# A helical minibinder for a Burkholderia carrier domain protein

The starting design is a 71-residue minibinder that lays two helices against a carrier domain-containing protein from Burkholderia. All structures and binding effects described here are computed, and none has been measured.

Target sequence, possibly one domain of the protein: MGQNSSRVGAAVPLPVPETDNSVAPRTETVIAEIWREVLEVPEVRAQDNFFDLGGHSILLSVVGEHIARRLGKSVALLDMFSHPTVRALARHVDQIPEESADDHAG

Starting design: MSESERERLRRFYLDLLRNIEKHRRELEEEYREARRSEEPDEELLERLRRILRQLDEIMEEVRERIRRIDQ

The two are predicted to dock like this:
Amino acid sequence: MGQNSSRVGAAVPLPVPETDNSVAPRTETVIAEIWREVLEVPEVRAQDNFFDLGGHSILLSVVGEHIARRLGKSVALLDMFSHPTVRALARHVDQIPEESADDHAG
Amino acid sequence: MSESERERLRRFYLDLLRNIEKHRRELEEEYREARRSEEPDEELLERLRRILRQLDEIMEEVRERIRRIDQ
């Protein structure tokens, strides 16, 4: 994926909001909440590493279950090790298709 | 892939492998402690065994990725 010399394709800054004025939680926020609950720590920040906060592999399995329940996405154990911060995991989770595979008509 | 990108990817996977190995060792110690309990928790023991097997599987996957980089 080499560097690219042109900077085209500016992203639209705001995603489409929900119809009732509520905004779906950002994946980062949900993951931070899950980690706070699972690790029983007072704060979890986007750059915090799960294992530095006292996380263990058993707790990663529990985190995966919470992510599936709250975000509808199945995250493999290897991927959670590969993305050990809240921000990195959130970016990865955002790239996972939801289970309702409607866009496989591709 | 450039040599610079290859080097960064190799370092990433080696660090990842090291991290998984460290946590596998810690989990193995927890397993040994749970087995030595006067009243062992069988559900915990089964969960620990399952996760140890999963860690072994992903360590092999990471080793395979490192081998591909070295080709």
């Amino acid at each position: 994926m080499g560097q690219n010399s042109s900077r085209v394709g500016a992203a639209v800054p705001l995603p489409v909001p929900e119809t009732d004025n509520s905004v779906a939680p950002r994946t980062e926020t949900v993951i931070a909440e899950i980690w706070r609950e699972v690790l029983e720590v007072p704060e979890v920040r986007a750059q915090d590493n799960f294992f530095d906060l006292g996380g263990h592999s058993i707790l990663l399995s529990v985190v995966g279950e919470h992510i599936a329940r709250r975000l509808g996405k199945s995250v493999a154990l290897l991927d959670m090790f590969s993305h050990p911060t809240v921000r990195a995991l959130a970016r990865h989770v955002d790239q996972i298709p939801e289970e309702s595979a409607d866009d496989h008509a591709g | 892939m450039s040599e610079s990108e290859r080097e960064r990817l190799r370092r990433f996977y080696l660090d990842l492998l090291r991290n998984i190995e460290k946590h596998r060792r810690e989990l193995e110690e927890e397993y040994r402690e749970a087995r030595r309990s006067e009243e062992p928790d069988e559900e915990l023991l089964e969960r620990l065994r399952r996760i140890l097997r999963q860690l072994d599987e992903i360590m092999e996957e990471v080793r395979e990725r490192i081998r591909r980089i070295d080709q």

The binder's first helix meets the target through F12, L16, I20, H23 and L27, and its second through L48, I51, L55, I58, E61 and V62. They cover a largely hydrophobic, helical surface, with the target's S57 and I58 toward one end and its L77, L78, F81 and S82 toward the other. Each mutant is made from the working design, the best so far, and compared with it.

## L27F

L27, in the binder's first helix, rests on the target's I58. With phenylalanine here, predicted binding is much weaker. The mutant has no reliable docked position, perhaps because a rigid ring cannot fit where leucine does.

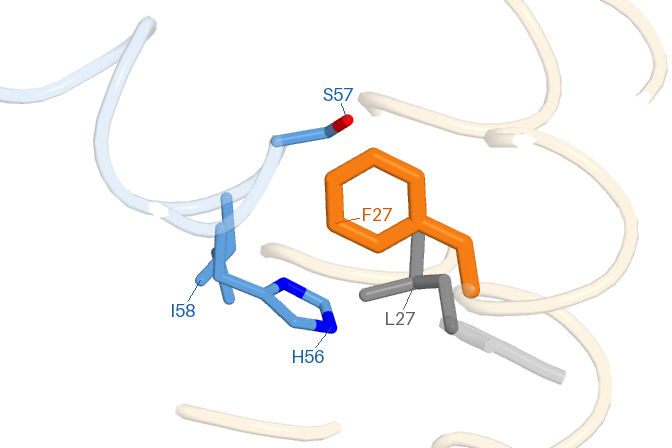
L27F beside the target's H56, S57 and I58, with the old side chain gray, the new one orange and target residues blue. Here and below, any dashes link polar atoms that lie close in one sampled model; the description keeps to bonds found in a majority of the models.

## L16I

The binder's L16 lies against the target's F81 from the first helix. Swapping it for isoleucine is predicted to diminish binding sharply, and the docking becomes uncertain. The two side chains are isomers, so leucine's particular shape probably matters.

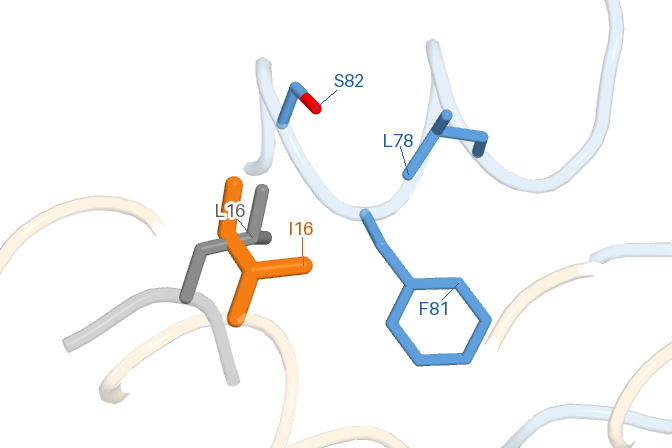
L16I near the target's L78, F81 and S82.

## H23W

H23, also in the first helix, touches the target's F51 and F81. The tryptophan mutant is expected to be a far weaker binder. No convincing complex emerges, which suggests too little room for a double ring.

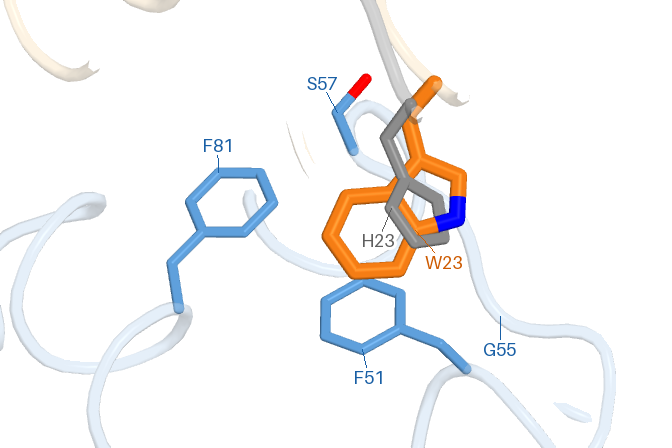
H23W with the target's F51, G55, S57 and F81.

## E61K

In the binder's second helix, E61 leans on the target's L78. Reversing its charge with lysine makes predicted binding weaker. K61 keeps no consistent contact with the target, and that loss may be the cost, although a leucine neighbor implies no obvious charge preference.

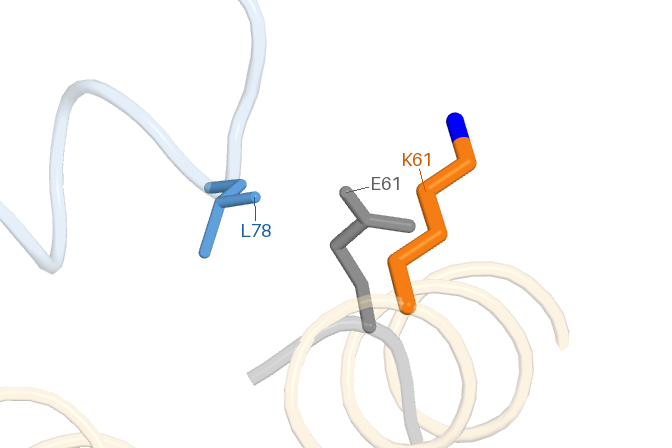
E61K next to the target's L78.

## E30K

E30, in the binder's first helix, only grazes the target's I58. A lysine here leaves predicted binding about the same. It brushes the target's loop residue H56 instead, so the position seems too peripheral for this charge reversal to matter.

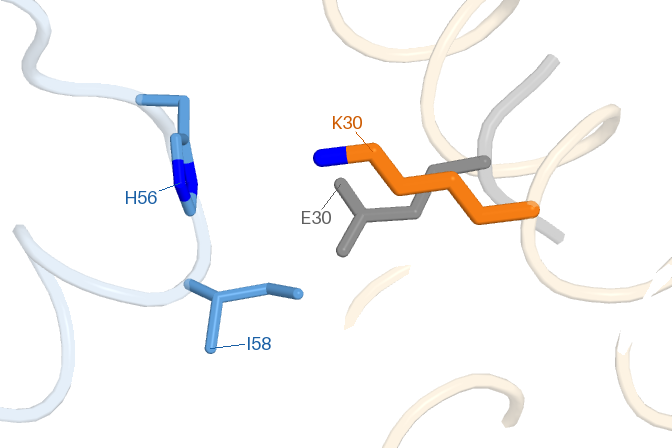
E30K with the target's H56 and I58.

## N19R

The binder's N19 makes slight contact with the target's F51 and F81 from the first helix. Arginine in its place is far inferior by the score. The mutant cannot be placed with confidence, possibly because a long, charged side chain crowds this aromatic patch.

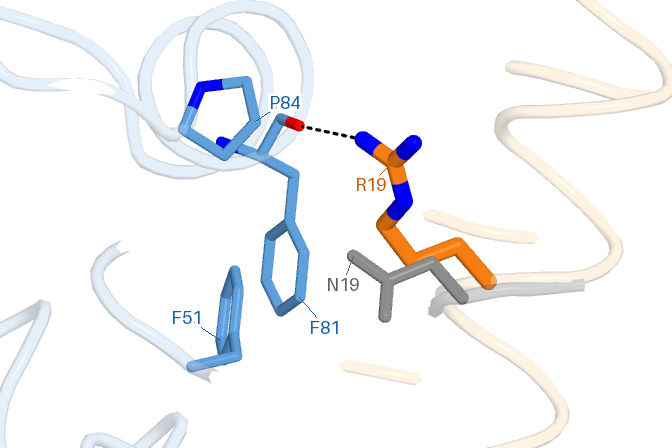
N19R near the target's F51, F81 and P84.

## E61M

Methionine now replaces the binder's E61, which lies against the target's L78. Predicted binding is much weaker, and the complex is poorly defined. A hydrophobic side chain would seem to suit leucine, so the contacts do not explain why glutamate outperforms both methionine and lysine.

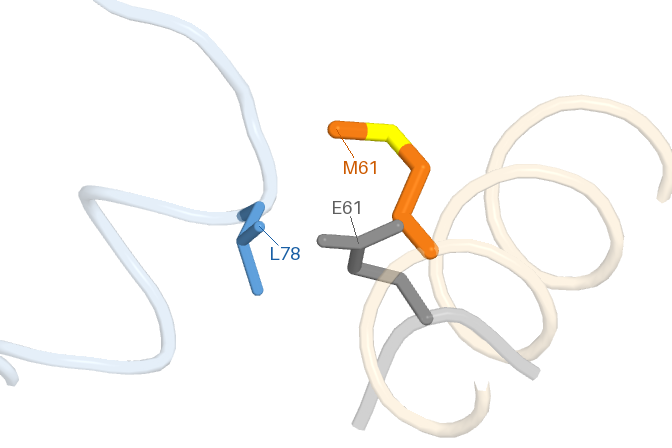
E61M beside the target's L78.

## H23K

The binder's H23, against the target's F51 and F81, becomes lysine. This mutation is predicted to diminish binding greatly and leaves no dependable pose. Lysine and tryptophan both reach farther than histidine, so length may be their shared problem.

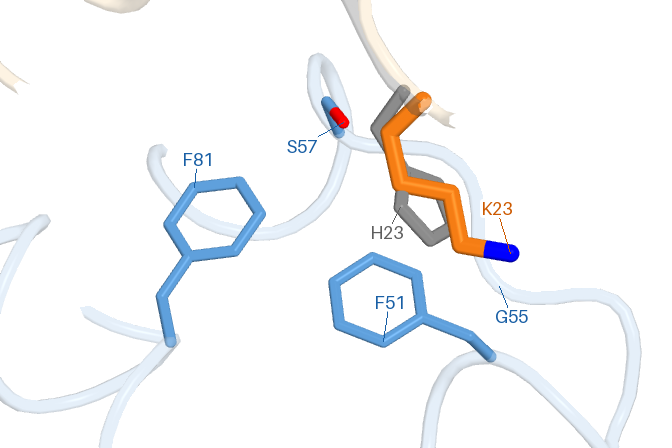
H23K among the target's F51, G55, S57 and F81.

## I20L

I20 is another first-helix binder residue that meets the target's F81. Its leucine mutant is expected to be a much weaker binder, with uncertain placement. Moving the branch one carbon outward may spoil the fit against the ring.

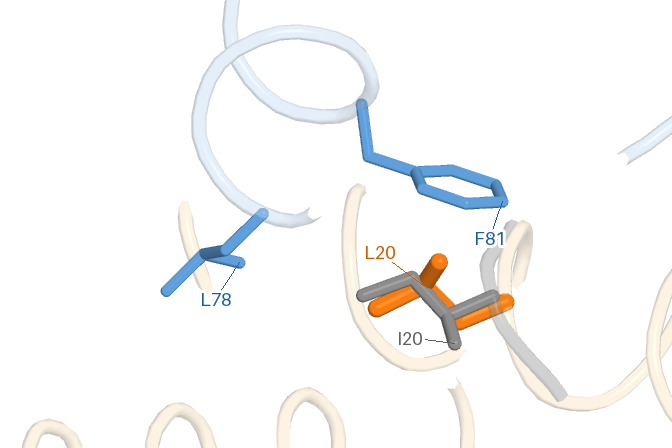
I20L laid onto the earlier design's pose, with the target's L78 and F81.

## L16Y

Tyrosine takes the place of the binder's L16, a neighbor of the target's F81. The result is far inferior by the score. Aromatic rings can pack well together, but no reliable arrangement appears here, again suggesting a space shaped for leucine.

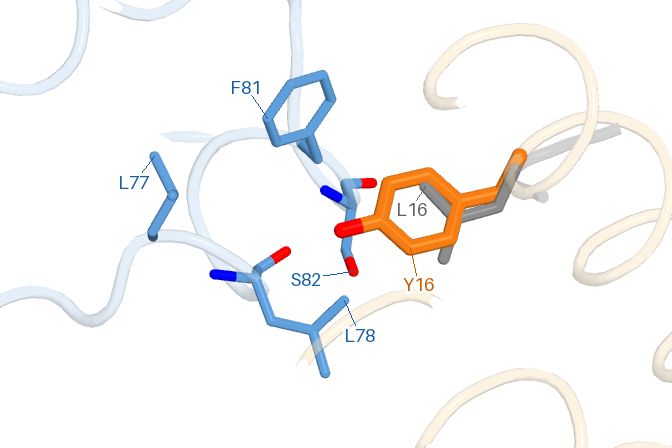
L16Y overlaid on the earlier design's pose, near the target's L77, L78, F81 and S82.

## V62I

V62, in the binder's second helix, contacts the target's L78. Isoleucine adds just one carbon, and predicted binding is far weaker. The docking is no longer trustworthy, which may mean that valine already fills the available space.

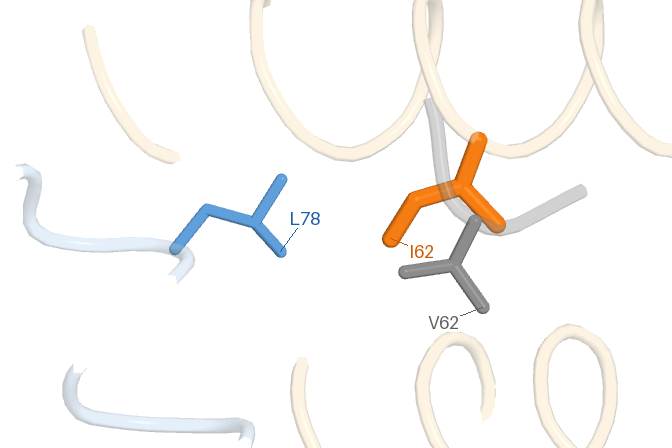
V62I alongside the target's L78.

## R47F

From the second helix, the binder's R47 skims the target's I58, S61 and E65. Phenylalanine here is predicted to boost binding greatly. F47 settles against the target's I58, probably covering that hydrophobic side chain better than the flexible, charged arginine does. R47F is carried into the working design.

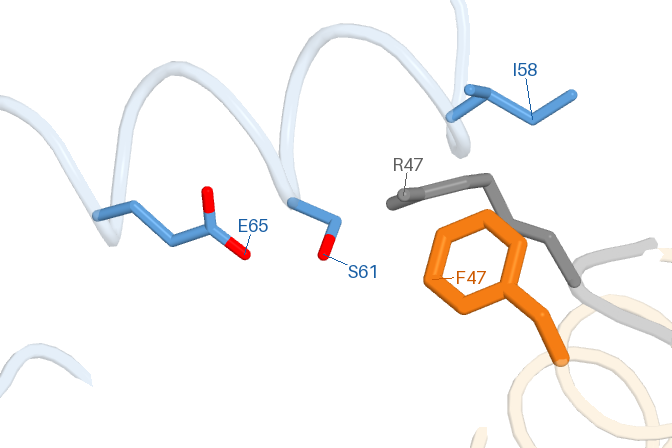
R47F with the target's I58, S61 and E65.

## H23N

In the working design, the binder's H23 touches the target's F51, H56 and F81. With asparagine, predicted binding is much stronger. N23 forms a hydrogen bond to the backbone of the target's S57 and nestles against S57 and F81, while the binder's N19 now sits firmly on F81.

A short amide apparently reaches the backbone without the crowding suspected for tryptophan and lysine. The working design now holds R47F and H23N.

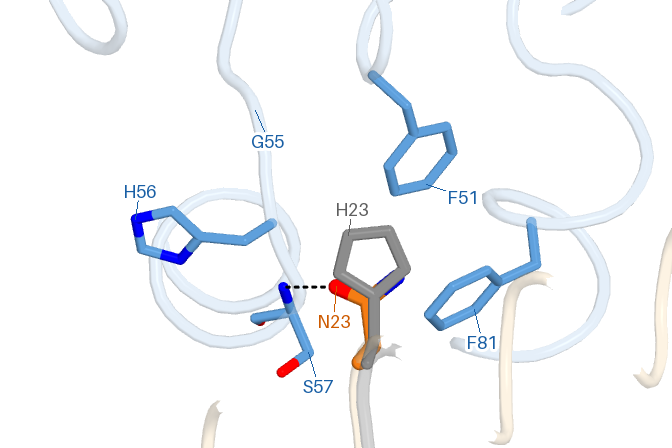
H23N amid the target's F51, G55, H56, S57 and F81.

## Q54I

The binder's Q54, in the second helix, lightly touches the target's L77. The isoleucine mutant is expected to be a far weaker binder and has no well-defined pose. The contacts offer little explanation, but a nearby leucine is evidently no guarantee that a hydrophobic replacement will help.

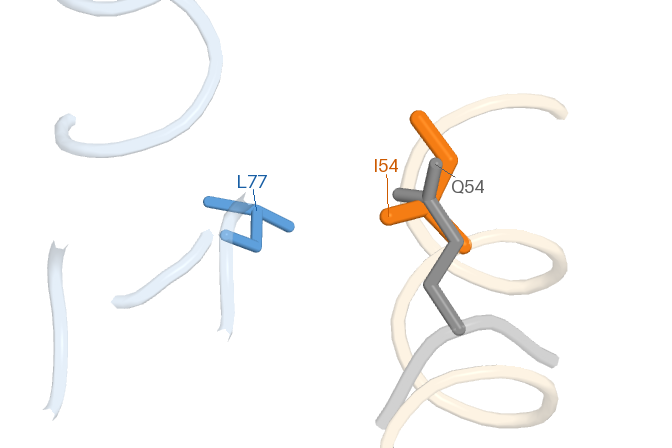
Q54I next to the target's L77.

## L16W

The binder's L16, resting on the target's F81, is changed to tryptophan. Predicted binding is much weaker, with no credible docking. Since isoleucine and tyrosine also do poorly, the position appears to tolerate neither extra bulk nor different branching.

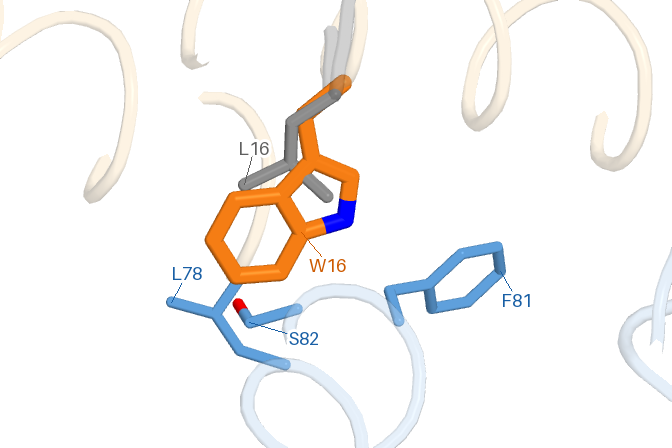
L16W superimposed on the earlier design's pose, with the target's L78, F81 and S82.

## L55F

L55, in the binder's second helix, lies against the target's S57 and F81. Phenylalanine is predicted to diminish binding substantially. F55 keeps those neighbors and also reaches the target's L77, so added contact need not help. The ring may strain the packing around it.

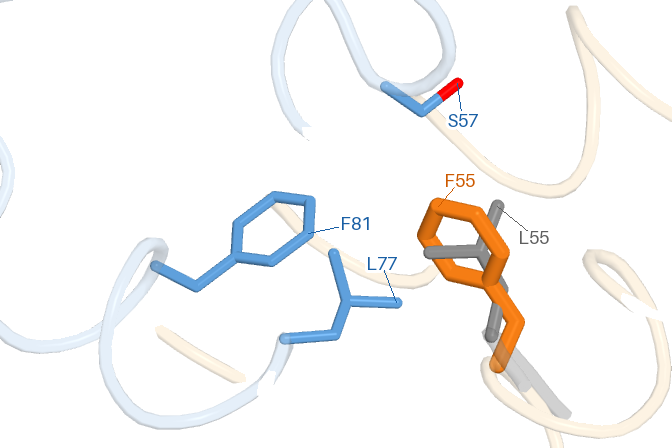
L55F with the target's S57, L77 and F81.

## I51L

The binder's I51, in the second helix, contacts the target's S57, I58 and S61. The leucine mutant is superior by the score. L51 stays on the target's S57 and I58, while the binder's F47 takes up the contact with S61. Leucine's branching may let these neighbors share the surface better, and it generally favors helices more than isoleucine does. I51L joins the working design.

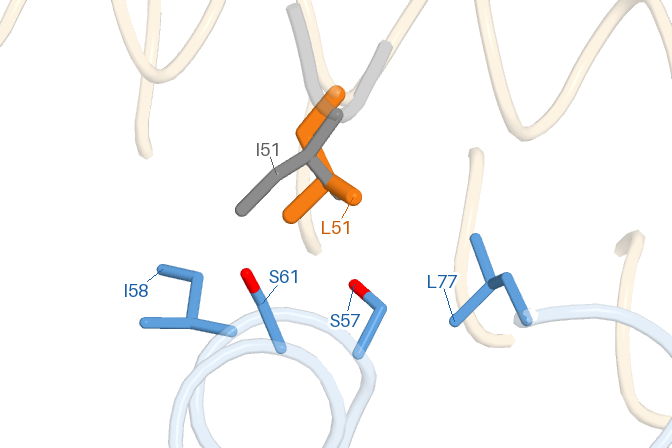
I51L beside the target's S57, I58, S61 and L77.

## The final design

The best design combines H23N, R47F and I51L. Its predicted binding is much stronger than that of the starting design, and its interface is modelled with confidence.

Final sequence: MSESERERLRRFYLDLLRNIEKNRRELEEEYREARRSEEPDEELLEFLRRLLRQLDEIMEEVRERIRRIDQ

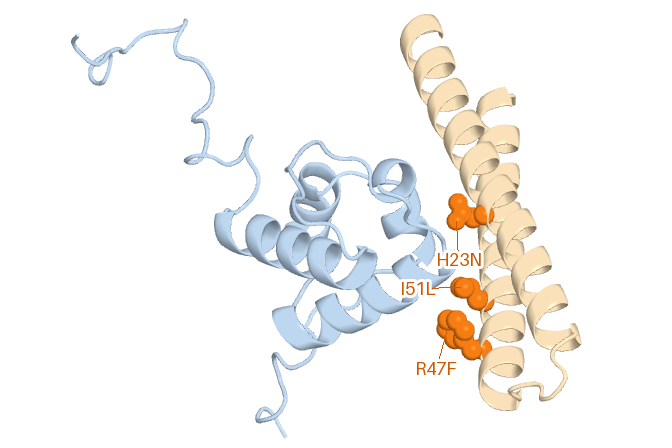
The whole final complex, with the target pale blue, the binder pale orange and side chains that differ from the start as orange spheres.

## What this target wants from a binder

The predictions favor closely fitted aliphatic side chains around the target's F81, namely the binder's L16, I20, L55 and I58, with N19 alongside. At binder position 23 they favor a short polar side chain, asparagine, that can hydrogen-bond to the backbone of the target's S57.

Around the target's I58, the preferred cover is hydrophobic: the binder's L27, F47, L48 and L51. At the other end, the binder's I58, E61 and V62 meet the target's L78, and its F12 meets S82. Binder positions 12, 48 and 58 are never varied, so their preferences remain untested.

The predictions argue against rings at binder positions 16, 27 and 55, long or bulky side chains at 19 and 23, and the replacements tried for Q54 and E61. Even small changes at 16, 20 and 62 are costly, so conservative swaps cannot be assumed safe. The large predicted gains come from turning a glancing contact into hydrophobic packing and from giving the target's backbone a hydrogen-bonding partner.